# Fitting a minibinder to a charged, loop-rich site

A surface that mixes charged side chains with hydrophobic ones poses a chemical problem: a binder must displace water from the greasy patches without leaving polar groups buried and unpaired. Our example is N-(5'-phosphoribosyl)anthranilate isomerase from Citrifermentans bemidjiense, an enzyme of tryptophan biosynthesis. All structures and binding effects here are computed, so however plausible, they remain unmeasured predictions.

Target sequence: MTKVKICGITTLEDALMAVEAGADALGFVFFEKSPRYIGPEAAARIIRELPPFVQVVGLFVNAELDFVNRTADTCGLDLVQLHGEESPAYCGLVRRRVMKAFRVRGAESLAALADYKVSAYLLDAYSPASHGGTGERFDWDHAVAAKGQGRIVLAGGLDPDNVAQAVAKVAPYAVDVSSGVELSPGRKDPEKVRRLIAEAKKIALI

Starting 71-residue minibinder: MLSEKQKEALFEEMFELVSEKVGAESEEDLELLRKLLRKMQEKGLLEAYIFDTAAMVDRIAAKFLEEKAKQ

In silico complex, binder last:
């Protein structure tokens, strides 16, 4: 059964709603430029209220290593998501399990994955549809190819209307969703979150 | 926080993805998109969405279509 991560949590209300809806992981963004940013102390207050079987993920972009490790300790992070230029060596110095993110634009984007020895590889596999407004196409063939490297977390424009197709095509370890289930940046839409999780997990009922 | 090389790569990536999404092909459309992206890059707005490519593309595409409609 595919796991679901809901990223960009900024309030206790949205965190508890996402867990109740069946999210396996929650993401907290520690990148100050992001409209979904949350400070480490505020995140720690939310995290202390969570039930124990949900994974807590902190997202960082080119942060100082000491900040990552201190924030992981302060918040009690289970997993660190690195979404910048962080090297394989940097990943090895993080005192938590690491998920490294990659922006996928073609087969050549996948070559760097082999340099990393991490717990999971998050792929932002967004690909726009051709012009004319027929809908967006995700570059899921590259995500399928990457499964030989390890656990794949599929991201990139996922929402309640497309996630079932993404799961059926890719069969990833997990899906990661942020804007596709929001009312606005940092504010989740409970109906979209419930639908997203239900659609992502329904394939296991067959 | 991103290196200058990465900022330029992000600019070029967004130019390619958004031009494909909105069907920008004419020299006029491509120059409008490039101008929009440089303005957003100067404000640090491209970096702000580095972990959500779809949201970034959608925001840029919407702004491009707004600007094009004024012409």
């Amino acid at each position: 059964m595919t796991k679901v991560k809901i990223c960009g949590i900024t309030t206790l209300e949205d965190a508890l709603m996402a867990v109740e809806a069946g999210a396996d992981a929650l993401g907290f963004v520690f990148f100050e430029k992001s409209p979904r940013y949350i400070g480490p102390e505020a995140a720690a207050r939310i995290i202390r209220e969570l039930p124990p079987f949900v994974q807590v993920v902190g997202l960082f972009v080119n942060a100082e290593l000491d900040f990552v490790n201190r924030t992981a300790d302060t918040c009690g992070l289970d997993l660190v998501q690195l979404h910048g230029e962080e090297s394989p060596a940097y990943c090895g110095l993080v005192r938590r399990r690491v998920m490294k993110a990659f922006r996928v634009r073609g087969a050549e984007s996948l070559a760097a994955l082999a340099d990393y020895k991490v717990s999971a590889y998050l792929l932002d596999a967004y690909s726009p549809a051709s012009h004319g407004g027929t809908g967006e196409r995700f570059d899921w063939d590259h995500a399928v190819a990457a499964k030989g490297q390890g656990r794949i977390v599929l991201a990139g424009g996922l929402d309640p209307d497309n996630v079932a197709q993404a799961v059926a095509k890719v069969a990833p370890y997990a899906v990661d969703v942020s804007s596709g289930v929001e009312l606005s940046p940092g504010r989740k839409d409970p109906e979209k979150v419930r639908r997203l999780i239900a659609e992502a997990k329904k394939i296991a009922l067959i | 926080m991103l290196s200058e090389k990465q900022k330029e790569a992000l600019f070029e990536e967004m130019f390619e993805l958004v031009s494909e999404k909105v069907g920008a092909e004419s020299e006029e459309d491509l120059e409008l998109l490039r101008k929009l992206l440089r303005k957003m890059q100067e404000k640090g707005l491209l970096e702000a969405y580095i972990f959500d490519t779809a949201a970034m593309v959608d925001r840029i595409a919407a702004k491009f279509l707004e600007e094009k409609a004024k012409q």

Every mutation is in the binder, and each mutant is built from and compared with the incumbent, the best design so far.

## Mutant 1

Met14→Arg with Lys63→Val is predicted to be damaging. Met14, in helix 1, grazes the target's Arg103, and arginine brings a like charge there. Position 63 has no steady target contact with either side chain. Binder residues Met1, Ser3 and Ile50 lose hydrogen bonds, but neither mutation can be singled out as the cause.

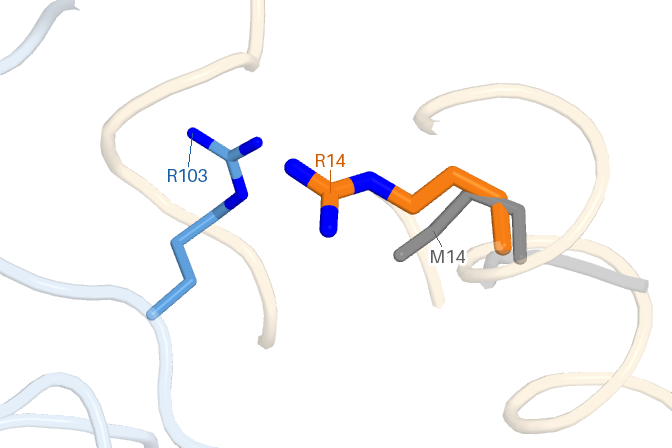
Met14→Arg beside target Arg103, with the old side chain gray, the new one orange and target residues blue. Here and below, any dashes link polar atoms that lie close in one sampled model; the text follows the consensus of the predictions, so the two can differ.

## Mutant 2

With Lys21→Gly and Phe51→Leu, computed binding goes down. Glycine gives up helix 1's contact from position 21 to the target's Pro128. In the loop before helix 4, leucine keeps phenylalanine's contacts with target Val29, Leu59 and His83 but misses Ser34 and Arg36. These losses may outweigh the contacts gained elsewhere.

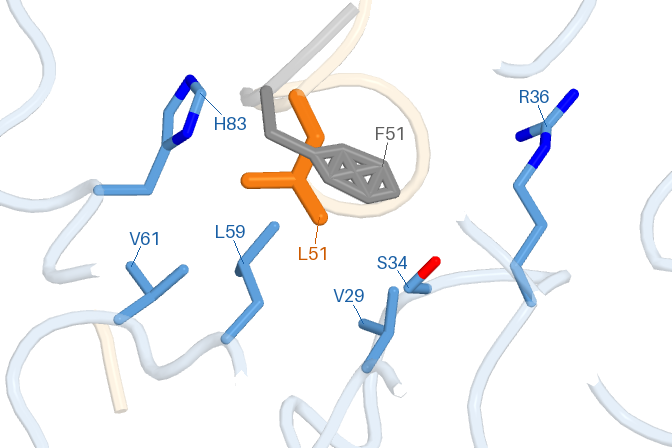
Phe51→Leu among target Val29, Ser34, Arg36, Leu59 and His83.

## Mutant 3

Glu13→Trp and Ala54→Val together are predicted to diminish binding sharply. In the incumbent, Glu13 forms a salt bridge with the target's Arg103, and Ala54, in helix 4, rests against target Tyr126. The mutant cannot be placed reliably, so lost charge pairing and added bulk are only possible explanations.

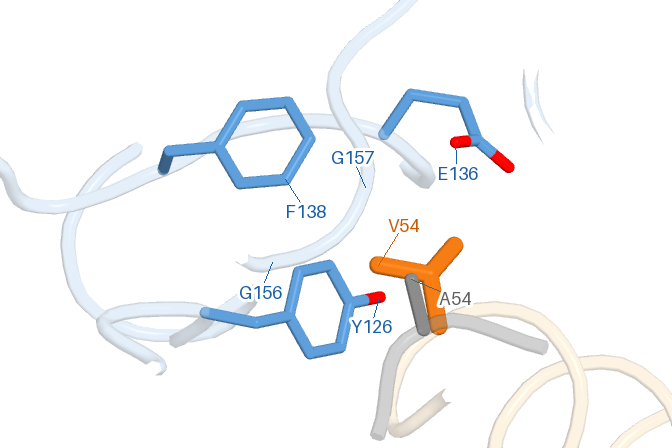
Ala54→Val near target Tyr126, Phe138 and Gly157.

## Mutant 4

The pair Glu13→Asp and Phe51→His is predicted to be advantageous. Aspartate, though shorter, preserves the salt bridge to target Arg103. Histidine loses contact with target Arg36 but keeps phenylalanine's other neighbors and adds a hydrogen bond to target Ser34. A polar ring plausibly suits this partly polar pocket, although either mutation could supply the gain. Both carry forward.

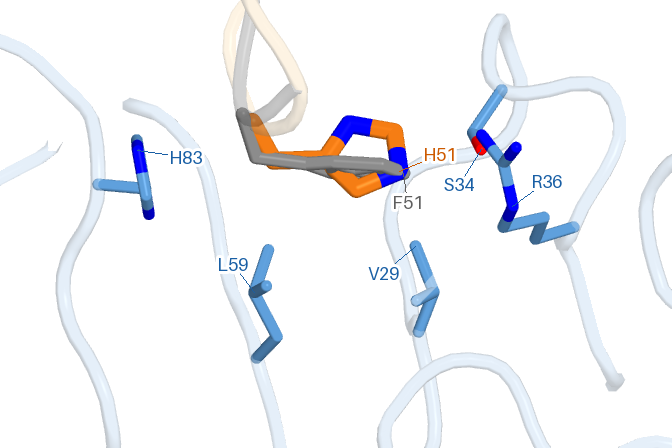
Phe51→His among target Val29, Ser34, Arg36, Leu59 and His83.

## Mutant 5

After Glu16→Leu and Glu20→Ile, computed binding goes down steeply. Position 16, previously without a steady partner, now brushes target Arg105, while position 20 still touches target Pro128. Binder Met1 and Ser3 lose their hydrogen bonds. Stripping negative charge from helix 1 near the target's arginines may contribute, but the local contacts explain little.

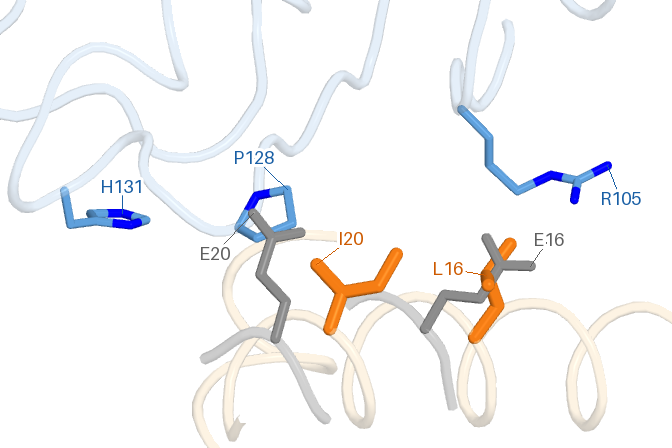
Glu16→Leu and Glu20→Ile near target Arg105, Pro128 and His131.

## Mutant 6

Combining Glu8→Lys with Met14→Arg is predicted to boost binding. Position 8 stays clear of the target, and Arg14 again sits near the like charge of target Arg103. Binder Asp13 gains contact with that arginine, and binder Glu47 with target Phe31. Arg14 also appears in mutant 1, so its effect may depend on context or be masked by the accompanying mutation. This mutant becomes the incumbent.

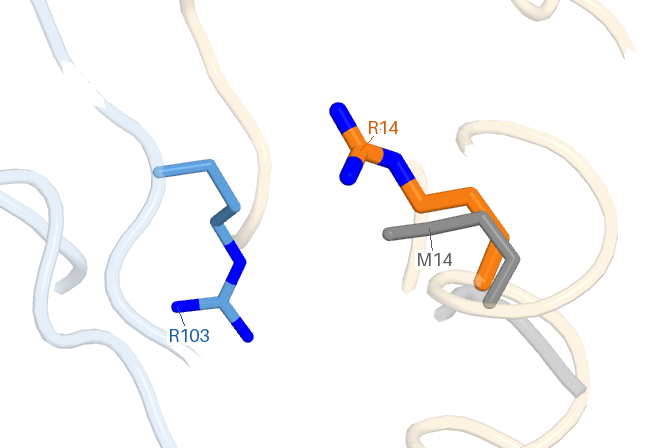
Met14→Arg next to target Arg103.

## Mutant 7

Computed with Ala9→Glu and Met56→Ser in place, binding goes up. Glu9 makes a new, glancing contact with target Arg105, so long-range attraction may help. Position 56, in helix 4, has no steady partner before or after. Binder Thr53 recovers a backbone hydrogen bond to target Asp124 that mutant 6 lacks. Both mutations are kept.

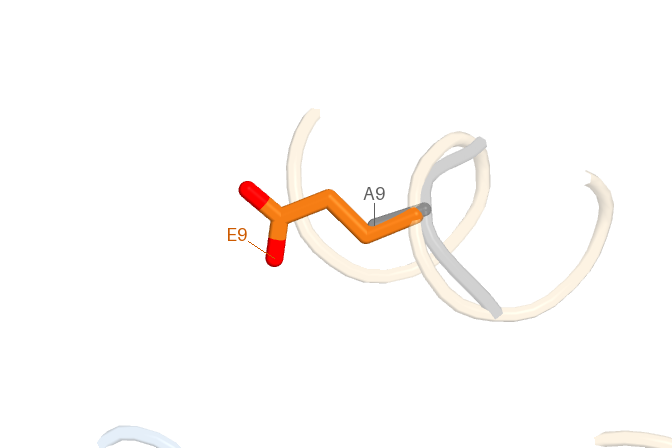
Ala9→Glu, with no target residue close enough to be drawn.

## Mutant 8

Asp13→Gln with Gly23→Thr is predicted to be severely damaging. The incumbent's Asp13 forms salt bridges with target Arg103 and Arg105, whereas neutral glutamine merely lies against Arg105. Loop position 23 makes no steady contact in either design. The missing charge is the likeliest cause, though threonine could also restrict the loop's shape.

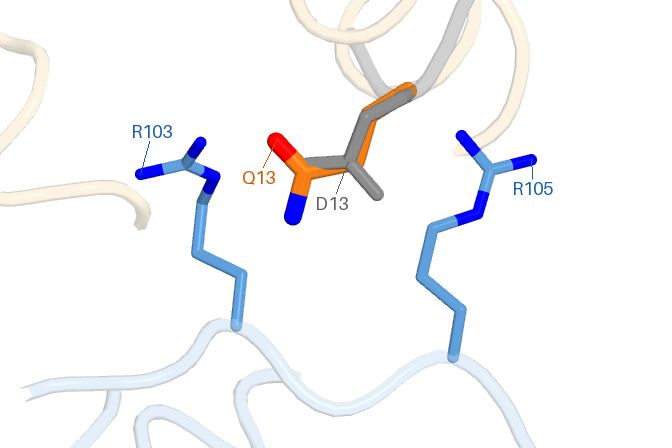
Asp13→Gln facing target Arg103 and Arg105.

## Mutant 9

Tyr49→Ser and Asp52→Asn are jointly predicted to diminish binding. Serine loses the contact that tyrosine makes from helix 3 to target Pro35. Asparagine retains the hydrogen bond to target Ser179 but, being uncharged, forfeits the salt bridge to target Arg36. Either loss could matter.

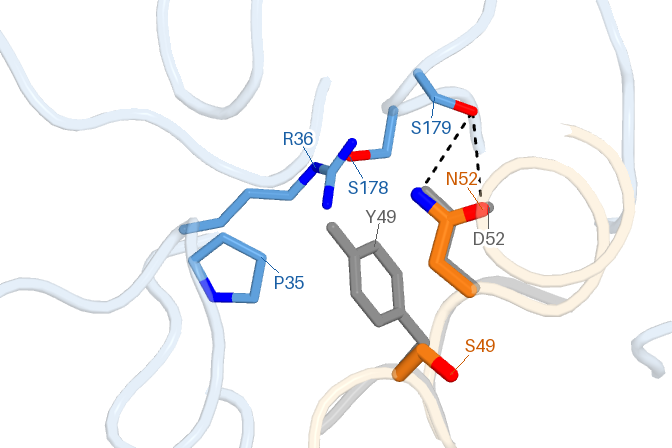
Tyr49→Ser and Asp52→Asn near target Pro35, Arg36 and Ser179.

## Mutant 10

For Gln6→Lys plus Leu65→Glu, computed binding goes up. Lysine drops glutamine's hydrogen bond to target Asn62 and stays against target Glu85. Opposite charges may attract there, although no salt bridge is seen. Position 65, in helix 4, has no steady target contact either way. Both mutations join the incumbent.

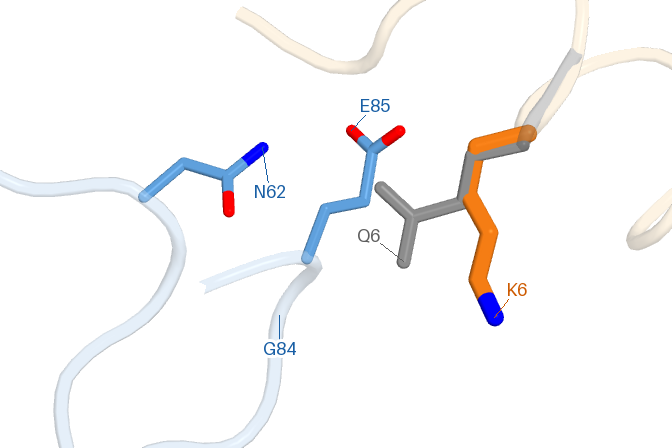
Gln6→Lys beside target Asn62 and Glu85.

## Mutant 11

Leu2→Tyr alongside Ala55→Arg is predicted to be damaging. Tyrosine turns a light touch on target Val61 into a firmer contact. Ala55 only skims target Arg36 and Ser179, while arginine presses against Ser179 and brings positive charge close to Arg36. Repulsion or crowding may explain why binder Glu47 and Thr53 also lose contacts.

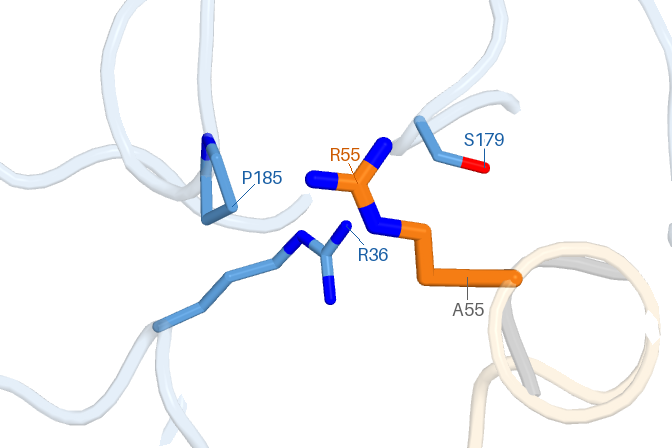
Ala55→Arg near target Arg36, Ser179 and Pro185.

## Mutant 12

With Leu17→Gln and Thr53→Tyr, computed binding goes down markedly. Gln17 still meets target Tyr126 and adds Pro128. At the start of helix 4, Tyr53 loses threonine's side-chain and backbone hydrogen bonds to target Asp124, along with its Tyr126 contact. The large ring probably cannot fit where the small hydroxyl side chain does, though a polar residue at 17 may cost something too.

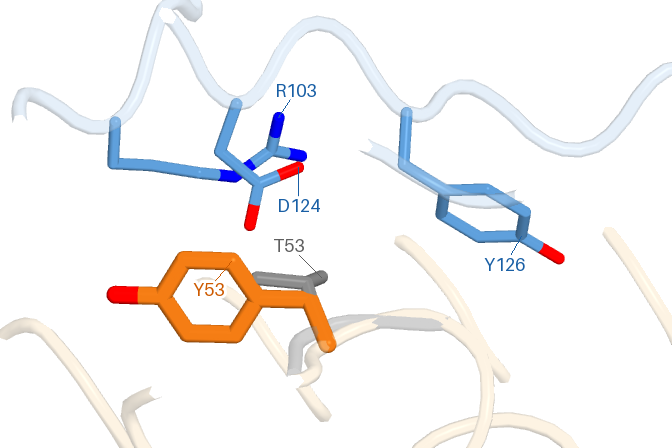
Thr53→Tyr among target Arg103, Asp124 and Tyr126.

## Mutant 13

Glu16→Asp with Arg59→Glu is predicted to be tolerated, leaving binding about level. In the incumbent, Glu16 now forms a salt bridge with target Arg105, and aspartate preserves it. Binder position 59 makes no steady target contact. Elsewhere, binder His51 gains contact with target Val29, while binder Asp52 loses its bridge to target Arg36. The incumbent stays.

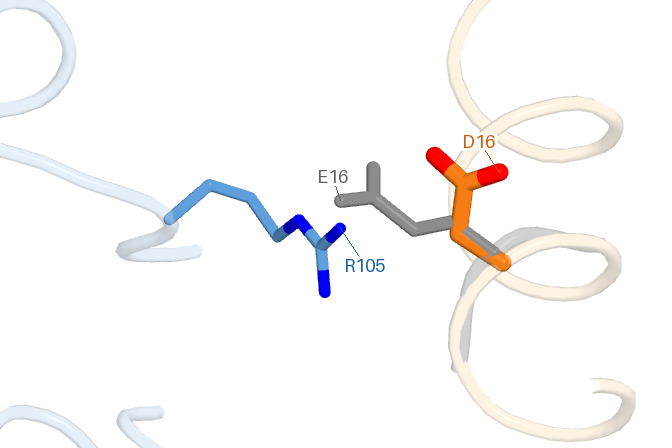
Glu16→Asp facing target Arg105.

## Mutant 14

Asp13→Gln and Asp52→Asn in combination are predicted to diminish binding greatly. They remove the carboxylates that pair with target Arg103, Arg105 and Arg36. No dependable bound arrangement emerges, but the result agrees with mutants 8 and 9 in suggesting that amides are poor substitutes for these acids.

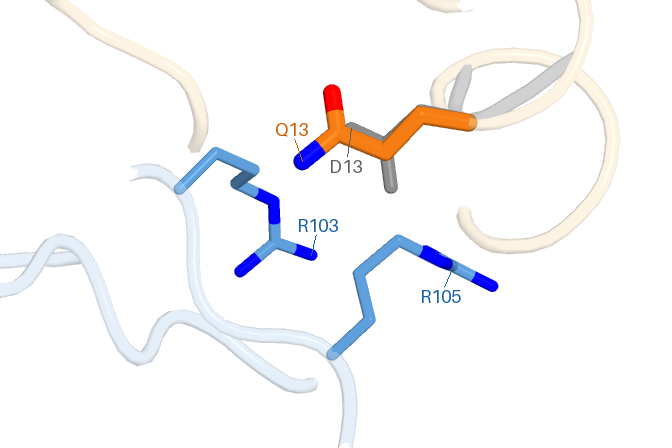
Asp13→Gln, laid onto the incumbent's pose, near target Arg103 and Arg105.

## Mutant 15

The mutations Ser3→Glu and Gly23→Leu are predicted to be highly damaging. Glu3 keeps the backbone hydrogen bond to target Glu85 but trades serine's side-chain bond for a nearby like charge. Leu23 loses glycine's faint contact with target His131. Repulsion is plausible, yet both replacements of Gly23 occur in mutants that fare badly, so the loop may matter too.

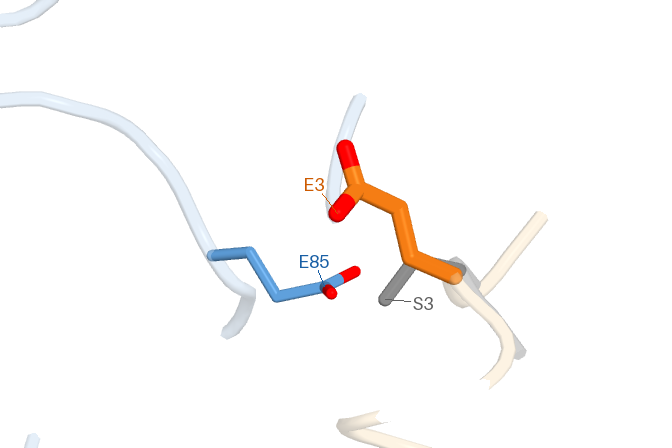
Ser3→Glu beside target Glu85.

## Mutant 16

When Glu20→Tyr is paired with Tyr49→Trp, computed binding goes down drastically. The incumbent's Glu20 lies against target Ser130 and shares a main-chain hydrogen bond with target His131, while Tyr49 covers target Pro35. Larger rings may crowd these loops, but the mutant's position is too uncertain to tell.

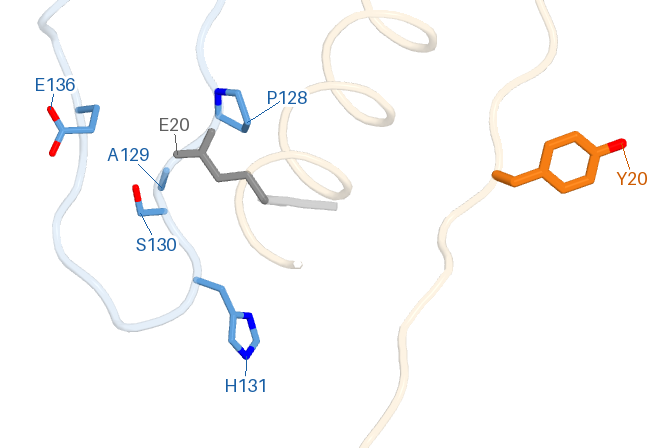
Glu20→Tyr, laid onto the incumbent's pose, near target Pro128, Ser130 and His131.

## What the target wants

The best design is mutant 10, which carries Gln6→Lys, Glu8→Lys, Ala9→Glu, Glu13→Asp, Met14→Arg, Phe51→His, Met56→Ser and Leu65→Glu. Its predicted binding is far better than the starting design's, and its interface is modelled with confidence.

Final sequence: MLSEKKKKELFEDRFELVSEKVGAESEEDLELLRKLLRKMQEKGLLEAYIHDTAASVDRIAAKFEEEKAKQ

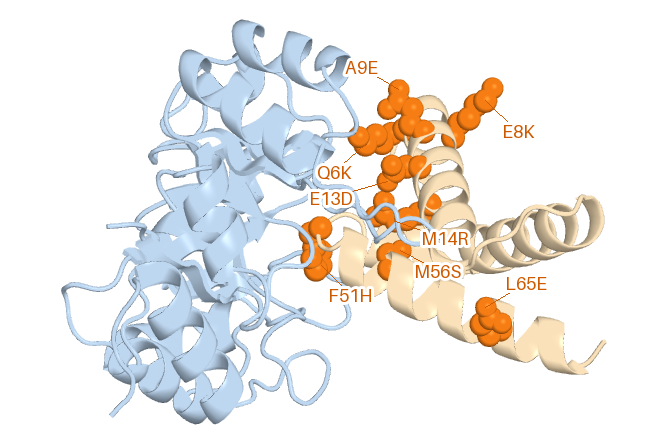
The final complex, with the target pale blue, the binder pale orange and side chains that differ from the start as orange spheres.

Because the mutations come in pairs, preferences at single positions are inferences. The predictions favor acids opposite the target's basic residues: Asp13 for Arg103 and Arg105, either acid at 16 for Arg105, Glu47 for Lys33, and Asp52 for Arg36. Near the target's Glu85, they favor a hydrogen-bond donor, Ser3, and a positive charge, Lys6.

At the center, they favor a polar ring, His51, against target Ser34, Leu59 and His83, and a small hydroxyl side chain, Thr53, bonded to target Asp124. Nonpolar binder residues complete the fit: Leu17, Ala54 and Val57 on target Tyr126, Ile50 on Val61, and the ring of Tyr49 on Pro35.

The predictions argue against neutralizing Asp13 or Asp52, adding large rings at 13, 20 or 53, and placing an acid at 3 or an arginine at 55. They also counsel caution in replacing Gly23 or Tyr49. Like charges deserve judgment case by case, since the best design keeps Arg14 close to the target's Arg103.